# Mutating an antibody Fv against 28280_t:CDS:1

The target is 28280_t:CDS:1, a protein from the fungal family Gigasporaceae. The sequence shown may be a single domain of it.

Target: MPKLLKQKCHLKKLESQKNKVQKIFKIITEFDHESLSKIHKILTDITNDTREEEMFQSIHEMPEPEKAKALLLFNSMRNPKGKHTNKIISPYLQKKALDFIKDPKNQIKKLKAENIELKSANRRLIRR

Starting Fv: VH: QVQLQESGPGLVKPSETLSLTCTVSGYSIGKFYKWNWIRQPFGKGLEWMGYISSLGRTNFNPSLKNRVTISRDTSKNQFSLKLSSVTAADTAVYYCARLEFLIEGDYWGQGTTVTVSS VL: DIQMTQSPSSLSASVGDRVTITCRASQDIDYYLNWYQQKPGKAPKLLIYYADTLQSGVPSRFSGSGSGTDYTFTISSLQPEDIATYFCQQSYRTPYTFGGGTKLEIK

In silico complex, binder last:
């Protein structure tokens, strides 16, 4: 059934995106507030003209252990095509990270609701 | 409702390792937030010892000079403290806590007293 | 490390009095200052976070204010059940640090 296979692939993609967003949110909660302010500024200042070296230079100026968390965060957000494009991090993940920093309670609520919907869709697909 | 409860031996000999476990109910320690240990020596203030995050990453108070290890068992929803080479100065009430003030508030265990004595 | 200097270390007041406790950080902590109440034999209880925001279920007689390095905790009308030790705590930068505490007694 080509239609059923296409639906399975779509659900797998959505689940993978949700898992990436959840990982990003988990890393963000590890920062103290001083470091989170620095991360917020780095995320906000990234443009299509920002080079990877500039982003990582700002991160390398952070003290340990916060630098290690920042490296993990930004490496998790890297656009795999970033060396061939001007978009060094995923615009989707960048927006999700910025939204979470502004309103973490609401974003956790939204992520929980999305997970419930994905579980329901997957159950309907499997019950054949 | 999130609840935390400390457990472990109340008496530890000098030079040995203090070992405590915090059991969490009402929230998975692997989901979000940091899981902290705080202690209060008798007649003294509170001292933050460190945390383990939902990703299993740790951050320790440098004042404890690498004597602290924090670990977790997500299948039992527990996180644990080890403090090596203890002395009488480590006699305190030990608390586990989730300290996420801007998101969902904080939760503390009731505390457990550990005495370091021969 | 950010040092938290809390004063006074002890305080005696009558029911109905206005009580004020101060906390000074060794550097700017950008409102990341919390106030805890601890009764004998109990864990600390969060009363106020982000300098001035009351935790859910905390009576409105408790309040906080301040900015930068200087923060203030106030009980507008002291009640008998407010006997406790009060601590400030900064959450701006690890290691998180606490003030020395203020032991509050009712005369």
């Amino acid at each position: 059934m080509p239609k059923l296979l296409k639906q399975k692939c779509h659900l797998k993609k959505l689940e993978s995106q949700k898992n990436k967003v959840q990982k990003i949110f988990k890393i963000i909660t590890e920062f103290d507030h001083e470091s989170l302010s620095k991360i917020h500024k780095i995320l906000t200042d990234i443009t299509n003209d920002t080079r990877e070296e500039e982003m990582f230079q700002s991160i390398h100026e952070m003290p340990e252990p916060e630098k290690a968390k920042a490296l993990l965060l930004f490496n998790s957000m890297r656009n795999p095509k970033g060396k061939h494009t001007n978009k060094i991090i995923s615009p989707y993940l960048q927006k999700k990270a910025l939204d979470f920093i502004k309103d973490p309670k609401n974003q956790i609520k939204k992520l929980k609701a999305e997970n419930i919907e994905l579980k329901s869709a997957n159950r309907r697909l499997i019950r054949r | 409702q999130v609840q935390l409860q400390e457990s472990g031996p109340g008496l530890v000999k000098p030079s040995e390792t203090l070992s405590l476990t915090c059991t969490v109910s009402g929230y998975s320690i692997g989901k979000f937030y940091k899981w902290n240990w705080i202690r209060q020596p008798f007649g003294k203030g509170l001292e933050w010892m460190g945390y383990i995050s939902s990703l299993g990453r740790t951050n320790f108070n440098p004042s404890l000079k690498n004597r602290v290890t924090i670990s977790r068992d997500t299948s039992k929803n527990q996180f644990s403290l080890k403090l090596s080479s203890v002395t009488a100065a480590d006699t305190a009430v030990y608390y586990c806590a989730r300290l996420e003030f801007l998101i969902e508030g904080d939760y503390w265990g009731q505390g457990t007293t550990v005495t370091v004595s021969s | 490390d950010i040092q938290m200097t809390q004063s006074p270390s002890s305080l005696s007041a009558s029911v109905g009095d206005r009580v004020t406790i101060t906390c000074r950080a060794s550097q700017d902590i950008d409102y990341y200052l919390n106030w805890y109440q601890q009764k004998p034999g109990k864990a600390p209880k969060l009363l106020i976070y982000y300098a001035d925001t009351l935790q859910s279920g905390v009576p409105s007689r408790f309040s906080g204010s301040g900015s930068g390095t200087d923060y203030t905790f106030t009980i507008s009308s002291l009640q008998p059940e407010d006997i406790a030790t009060y601590f400030c705590q900064q959450s701006y930068r690890t290691p998180y640090t606490f003030g020395g505490g203020t032991k509050l007694e009712i005369k």

The site is mostly helical. It centers on target F25 to E34, including the loop residues F31 and D32, and extends to K69 and to P104, K105 and I108. Numbering runs sequentially along each chain, not by an antibody scheme, and binder residues are marked heavy or light.

Every structure and outcome here is computed, and nothing has been measured. Each mutant is compared with the parent, the best design up to that point.

## 1. Heavy K31→S

Problem: What happens to predicted binding when the binder carries heavy K31→S?

Solution: It probably improves, and this mutant becomes the parent. In CDR-H1, the lysine only grazes target K26, and the serine only grazes target Q22 and K26. With no firm contact added, the benefit may come from removing a positive charge near a target lysine.

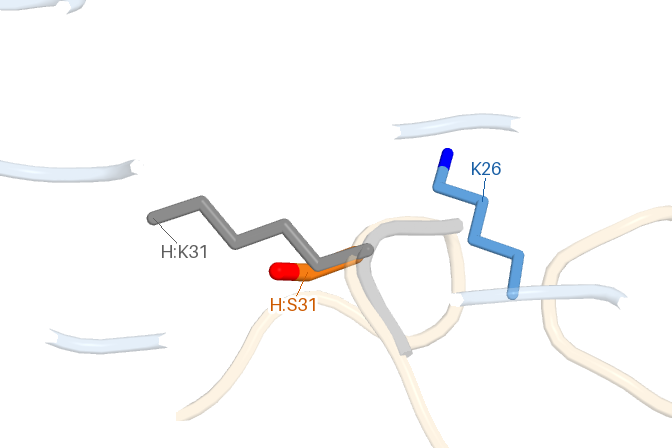
Heavy K31→S beside target K26, with the old side chain gray, the new one orange and the target blue. Throughout, dashed lines are the polar contacts of just the one model drawn; the description keeps to bonds found in a majority of the models.

## 2. Heavy Y51→R / light Y92→K

Problem: Should heavy Y51→R / light Y92→K be considered a gain-of-binding variant?

Solution: No, it is predicted to lose a great deal, and the parent stays. Heavy Y51 in CDR-H2 hydrogen-bonds to target K69 and the E30 backbone. Light Y92 in CDR-L3 lies against target H33 and E34, bonding backbone to backbone. The mutant cannot be placed reliably, so its contacts are unknown. Arginine near target K69 could be repelled, but either lost ring might matter.

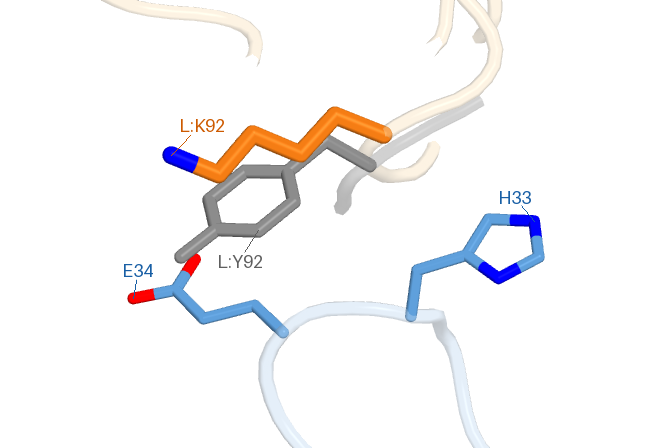
Light Y92→K with target H33 and E34.

## 3. Heavy N59→R / I103→G

Problem: Say we engineer heavy N59→R / I103→G into the binder. Gain, loss, or no real change?

Solution: A large predicted gain, and both mutations carry forward. Heavy N59 in CDR-H2 hardly reaches the target, whereas arginine rests on target P65 and forms a salt bridge with E66, despite the nearby positive K69. In CDR-H3, glycine gives up the isoleucine's packing on target P104 and K105. Heavy Y33 gains contact with target T29, while light T94 loses its bond to target D32. The salt bridge and a more flexible loop could each contribute.

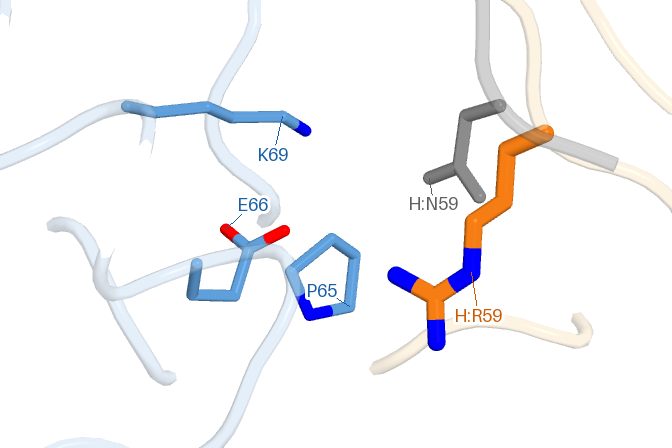
Heavy N59→R with target P65, E66 and K69.

## 4. Heavy S54→D

Problem: How does heavy S54→D rate as a modification to binding?

Solution: Very harmful, the prediction says, so the parent stays. This CDR-H2 serine just brushes target K26 and T29. Aspartate packs against the first and hydrogen-bonds to the second, but brings a negative charge close to target E30. Heavy Y33 loses its hold on target T29, and heavy Y51 its bond to target K69. Repulsion or crowding probably outweighs the new contacts.

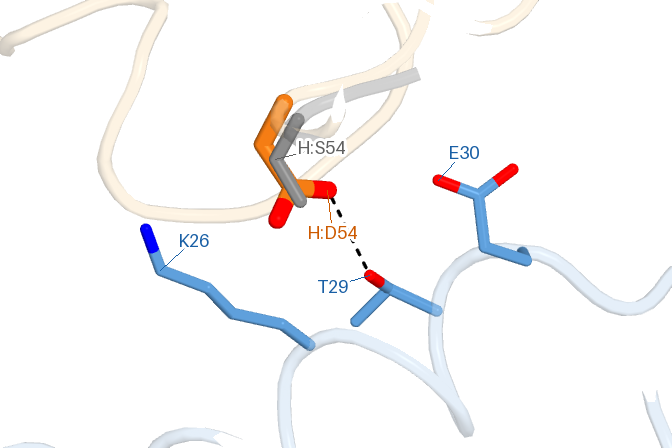
Heavy S54→D with target K26, T29 and E30.

## 5. Heavy F32→M / L102→Y

Problem: What happens to binding with heavy F32→M / L102→Y?

Solution: It is predicted to deteriorate sharply, and neither mutation is kept. Heavy F32 in CDR-H1 lies against target Q22, F25, K26 and I108, and methionine trades Q22 for T29. In CDR-H3, tyrosine keeps the leucine's packing on target L36 and P104 and still bonds to H33, but loses target I101. Heavy Y33 and K34 both lose their bonds to target T29, suggesting that the altered shapes unsettle their neighbors.

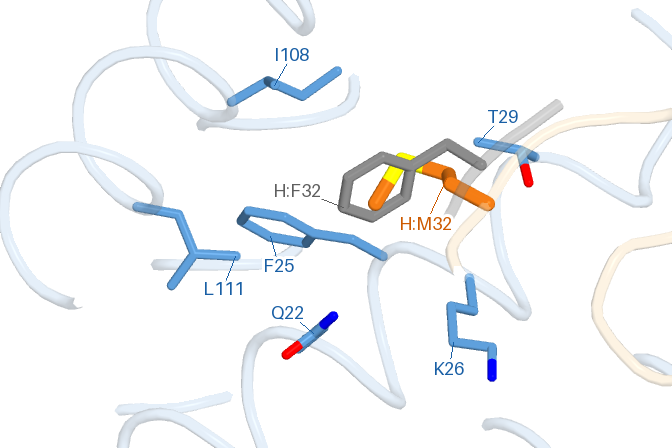
Heavy F32→M with target Q22, F25, K26, T29, I108 and L111.

## 6. Heavy R59→I / F101→I

Problem: Is heavy R59→I / F101→I a gain-of-binding variant?

Solution: No, modelled binding falls steeply, and the parent stays. Isoleucine at heavy 59 still meets target P65 but cannot form the salt bridge with E66. Heavy F101 in CDR-H3 packs against target T29, H33 and L36, while the smaller isoleucine makes only glancing contact. A charge pair and an aromatic contact vanish together, so their costs cannot be separated.

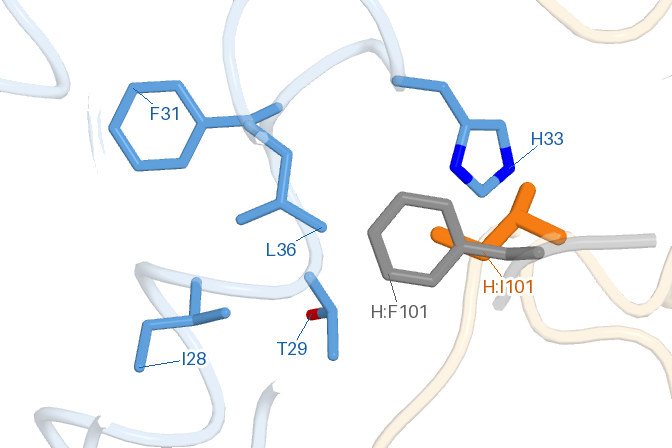
Heavy F101→I with target I28, T29, F31, H33 and L36.

## 7. Heavy S31→L / light Y92→W

Problem: Say we introduce heavy S31→L / light Y92→W. Gain, loss, or no real change?

Solution: A predicted gain, making this the new parent. Heavy L31 forms a backbone hydrogen bond to target K26, which the serine only skimmed. Light W92 keeps the backbone bonds to target H33 and E34 and extends its packing from E34 to H33 and S37. The broader ring plausibly covers this helix better, though either mutation could supply the gain.

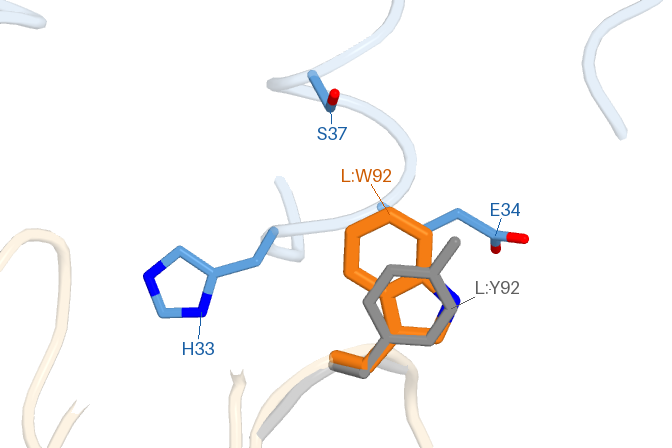
Light Y92→W with target H33, E34 and S37.

## 8. Heavy S54→I / F101→M

Problem: How does heavy S54→I / F101→M rate?

Solution: Very harmful in the model, and the parent stands. Heavy S54 sits at the fringe of target K26 and T29, and heavy F101 now packs against target I28, T29, H33 and L36. The mutant has no dependable placement to inspect. Isoleucine may be too bulky for the serine's spot, or flexible methionine may be a poor substitute for a flat ring.

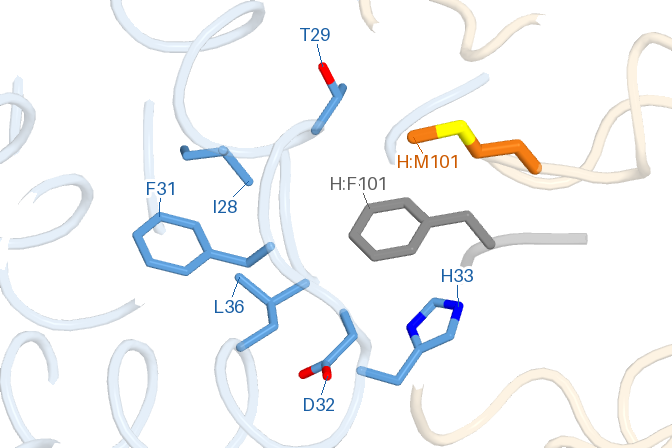
Heavy F101→M with target I28, T29, F31, D32, H33 and L36.

## 9. Heavy F101→L / light R93→P

Problem: What happens to binding when the binder carries heavy F101→L / light R93→P?

Solution: Predicted binding deteriorates greatly, so both are dropped. The mutations remove the ring lying on target I28, T29, H33 and L36, and the CDR-L3 arginine that forms a salt bridge with target E34. The modelled complex is too uncertain to show new contacts. Proline might also distort the backbone beside light W92.

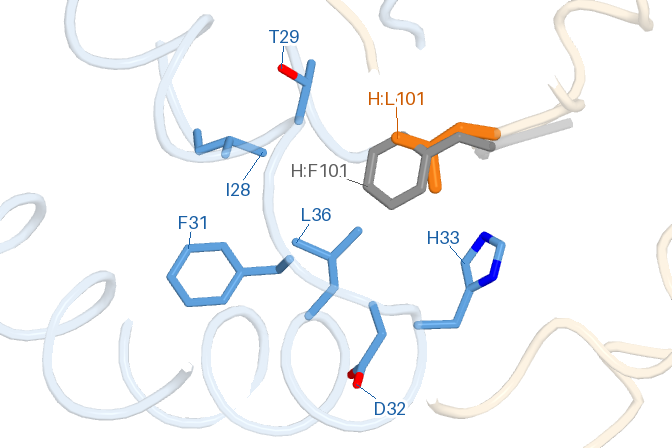
Heavy F101→L with target I28, T29, F31, D32, H33 and L36.

## 10. Heavy G30→Q / L31→Q

Problem: Should heavy G30→Q / L31→Q count as a gain-of-binding variant?

Solution: No, the predicted effect is neutral, and the parent stays. Both CDR-H1 positions hydrogen-bond to target K26 through their backbones, before and after. Such bonds need no particular side chain, which probably explains the tolerance.

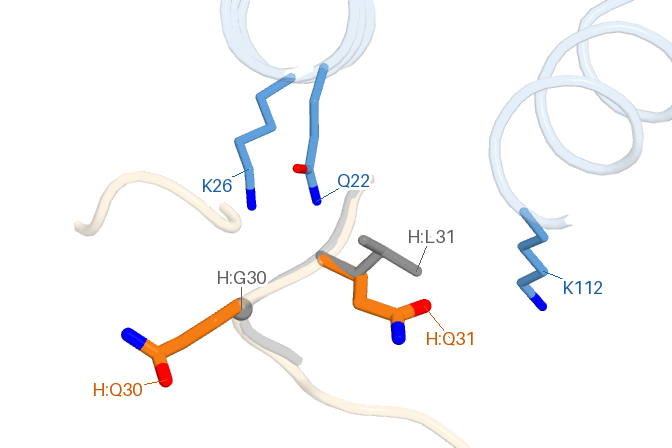
Heavy G30→Q / L31→Q with target Q22, K26 and K112.

## 11. Heavy F101→T / L102→I

Problem: Say we build in heavy F101→T / L102→I. Gain, loss, or no real change?

Solution: A large predicted loss, leaving the parent in place. Threonine reduces the ring's broad packing to a faint touch on target H33. Isoleucine keeps target P104 but loses the leucine's packing on target L36 and I101 and its backbone bond to H33. Heavy L31 and Y33 also lose their bonds to the target. These β-branched side chains seem unable to fill the same space.

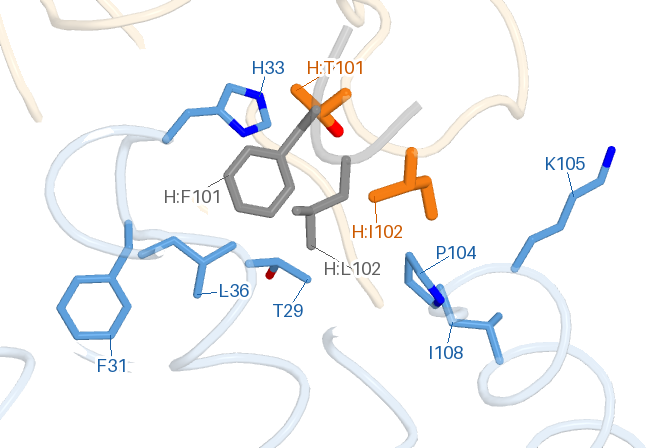
Heavy F101→T / L102→I with target T29, F31, H33, L36, P104, K105 and I108.

## 12. Heavy Y33→W

Problem: How does heavy Y33→W rate?

Solution: Most likely neutral, by prediction, and it is not adopted. Tryptophan preserves this CDR-H1 tyrosine's backbone bond to target T29 and its packing on T29 and I108, and adds P104. Heavy F101 trades target I28 for F31 and D32. Either ring appears adequate, with no clear benefit from the extra contact.

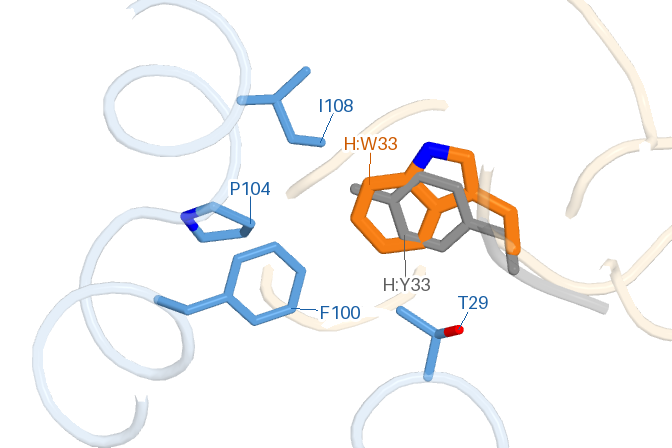
Heavy Y33→W with target T29, F100, P104 and I108.

## 13. Heavy Y33→Q / light T94→I

Problem: What happens to binding with heavy Y33→Q / light T94→I?

Solution: It is expected to deteriorate, and the parent stays. Glutamine has no lasting target contact where the tyrosine held target T29 and I108. In CDR-L3, isoleucine turns a faint touch on target D32 into packing and a backbone hydrogen bond. That addition may be too little to offset the missing ring.

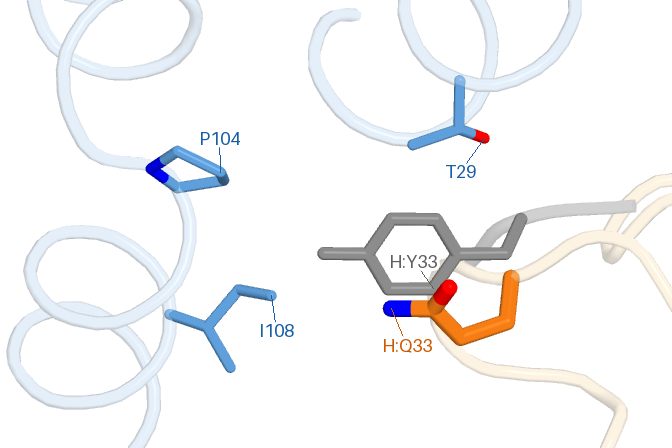
Heavy Y33→Q with target T29, P104 and I108.

## 14. Heavy Y33→R / F101→I

Problem: Is heavy Y33→R / F101→I a gain-of-binding variant?

Solution: No, it loses heavily in the prediction and is set aside. Arginine gives up target T29 and scarcely reaches I108, while isoleucine retains only target H33. Heavy L102 also loses its bond to target H33 and its packing on L36. Removing both rings around target T29 probably loosens the center of the interface.

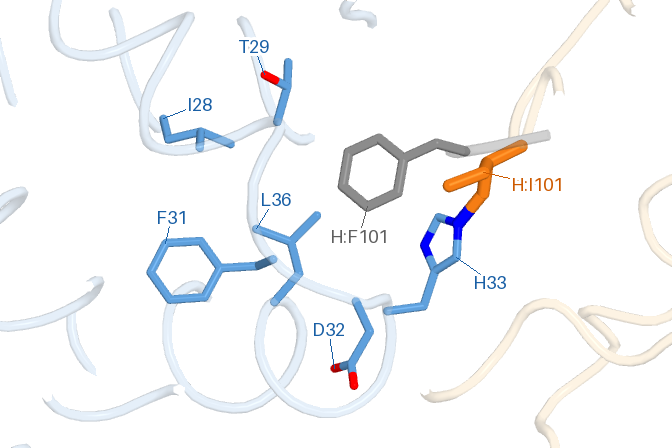
Heavy F101→I with target I28, T29, F31, D32, H33 and L36.

## 15. Heavy Y27→N

Problem: Say we make heavy Y27→N. Gain, loss, or no real change?

Solution: A predicted loss, so the tyrosine stays. It only grazes target I108, and asparagine makes no stable contact, which hardly explains the result. However, heavy L31 and Y33 lose their backbone bonds to target K26 and T29. The ring may therefore help hold CDR-H1 in shape.

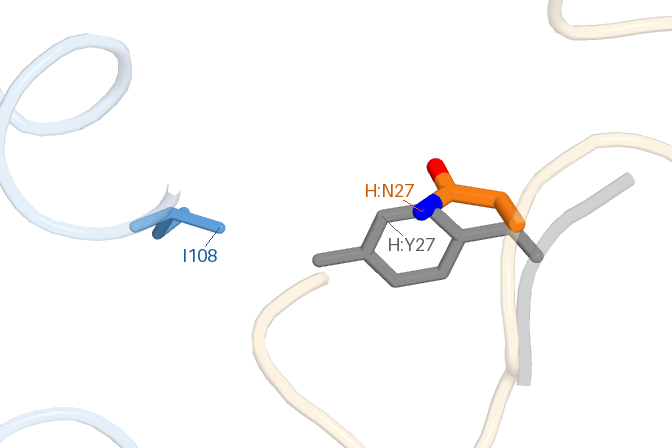
Heavy Y27→N with target I108.

## 16. Heavy K34→R / light W92→F

Problem: How does heavy K34→R / light W92→F rate?

Solution: Harmful, according to the model, and the parent remains. Heavy K34 in CDR-H1 hydrogen-bonds to the backbone of target T29 and F31. Arginine bonds to target E30 and F31 instead and approaches the positive K69, while heavy R57 loses its salt bridge with target E30. Light F92 keeps its backbone bonds but no longer packs on target H33 or S37. Both conservative swaps could contribute.

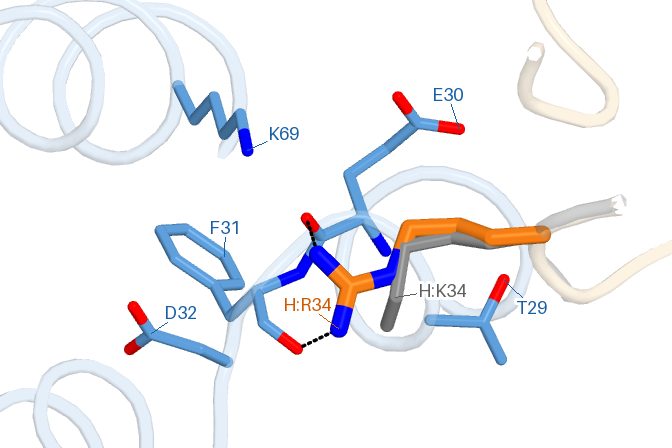
Heavy K34→R with target T29, E30, F31, D32 and K69.

## 17. Heavy L31→M

Problem: What happens to binding when the binder carries heavy L31→M?

Solution: Predicted binding stays about level, and leucine is retained. Methionine keeps the backbone bond to target K26 and adds packing on target Q22, to no evident advantage. As with glutamine, the backbone seems to do the work.

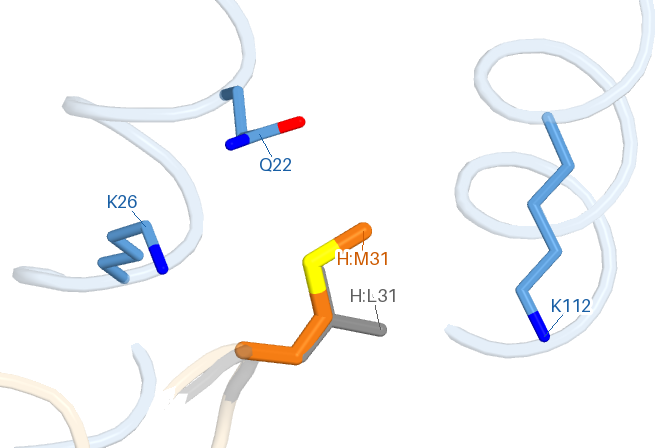
Heavy L31→M with target Q22, K26 and K112.

## What this target wants from a binder

The best design is mutant 7, which differs from the start by heavy K31→L / N59→R / I103→G and light Y92→W. Its modelled interface is confident, and its predicted binding is far better than the starting Fv's.

Final Fv: VH: QVQLQESGPGLVKPSETLSLTCTVSGYSIGLFYKWNWIRQPFGKGLEWMGYISSLGRTRFNPSLKNRVTISRDTSKNQFSLKLSSVTAADTAVYYCARLEFLGEGDYWGQGTTVTVSS VL: DIQMTQSPSSLSASVGDRVTITCRASQDIDYYLNWYQQKPGKAPKLLIYYADTLQSGVPSRFSGSGSGTDYTFTISSLQPEDIATYFCQQSWRTPYTFGGGTKLEIK

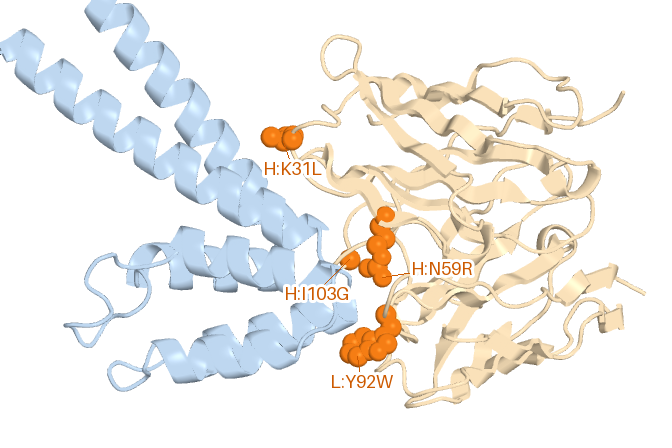
The final complex, with the target pale blue, the binder pale orange and side chains that differ from the start as orange spheres.

The predictions favor an aromatic and hydrophobic core: heavy F32 on target F25 and I108, tyrosine or tryptophan at heavy 33 on target T29, and heavy F101 and L102 around target H33 and L36. Every mutant lacking heavy F101 fares far worse, although each carries a second mutation. Light W92 covers target H33, E34 and S37, and heavy G103 accompanies the large gain without holding the target itself.

Around that core, the predictions favor positive side chains facing the target's glutamates: heavy R57 with E30, heavy R59 with E66, and light R93 with E34. Heavy K34 bonds to the target backbone, and heavy Y51 to target K69. Heavy 30 and 31 bind through their backbones and are tolerant, with an uncharged residue preferred at 31.

They disfavor replacing the core rings with smaller or polar side chains, putting acid or bulk in place of heavy S54, and removing heavy Y27, even though it makes little direct contact.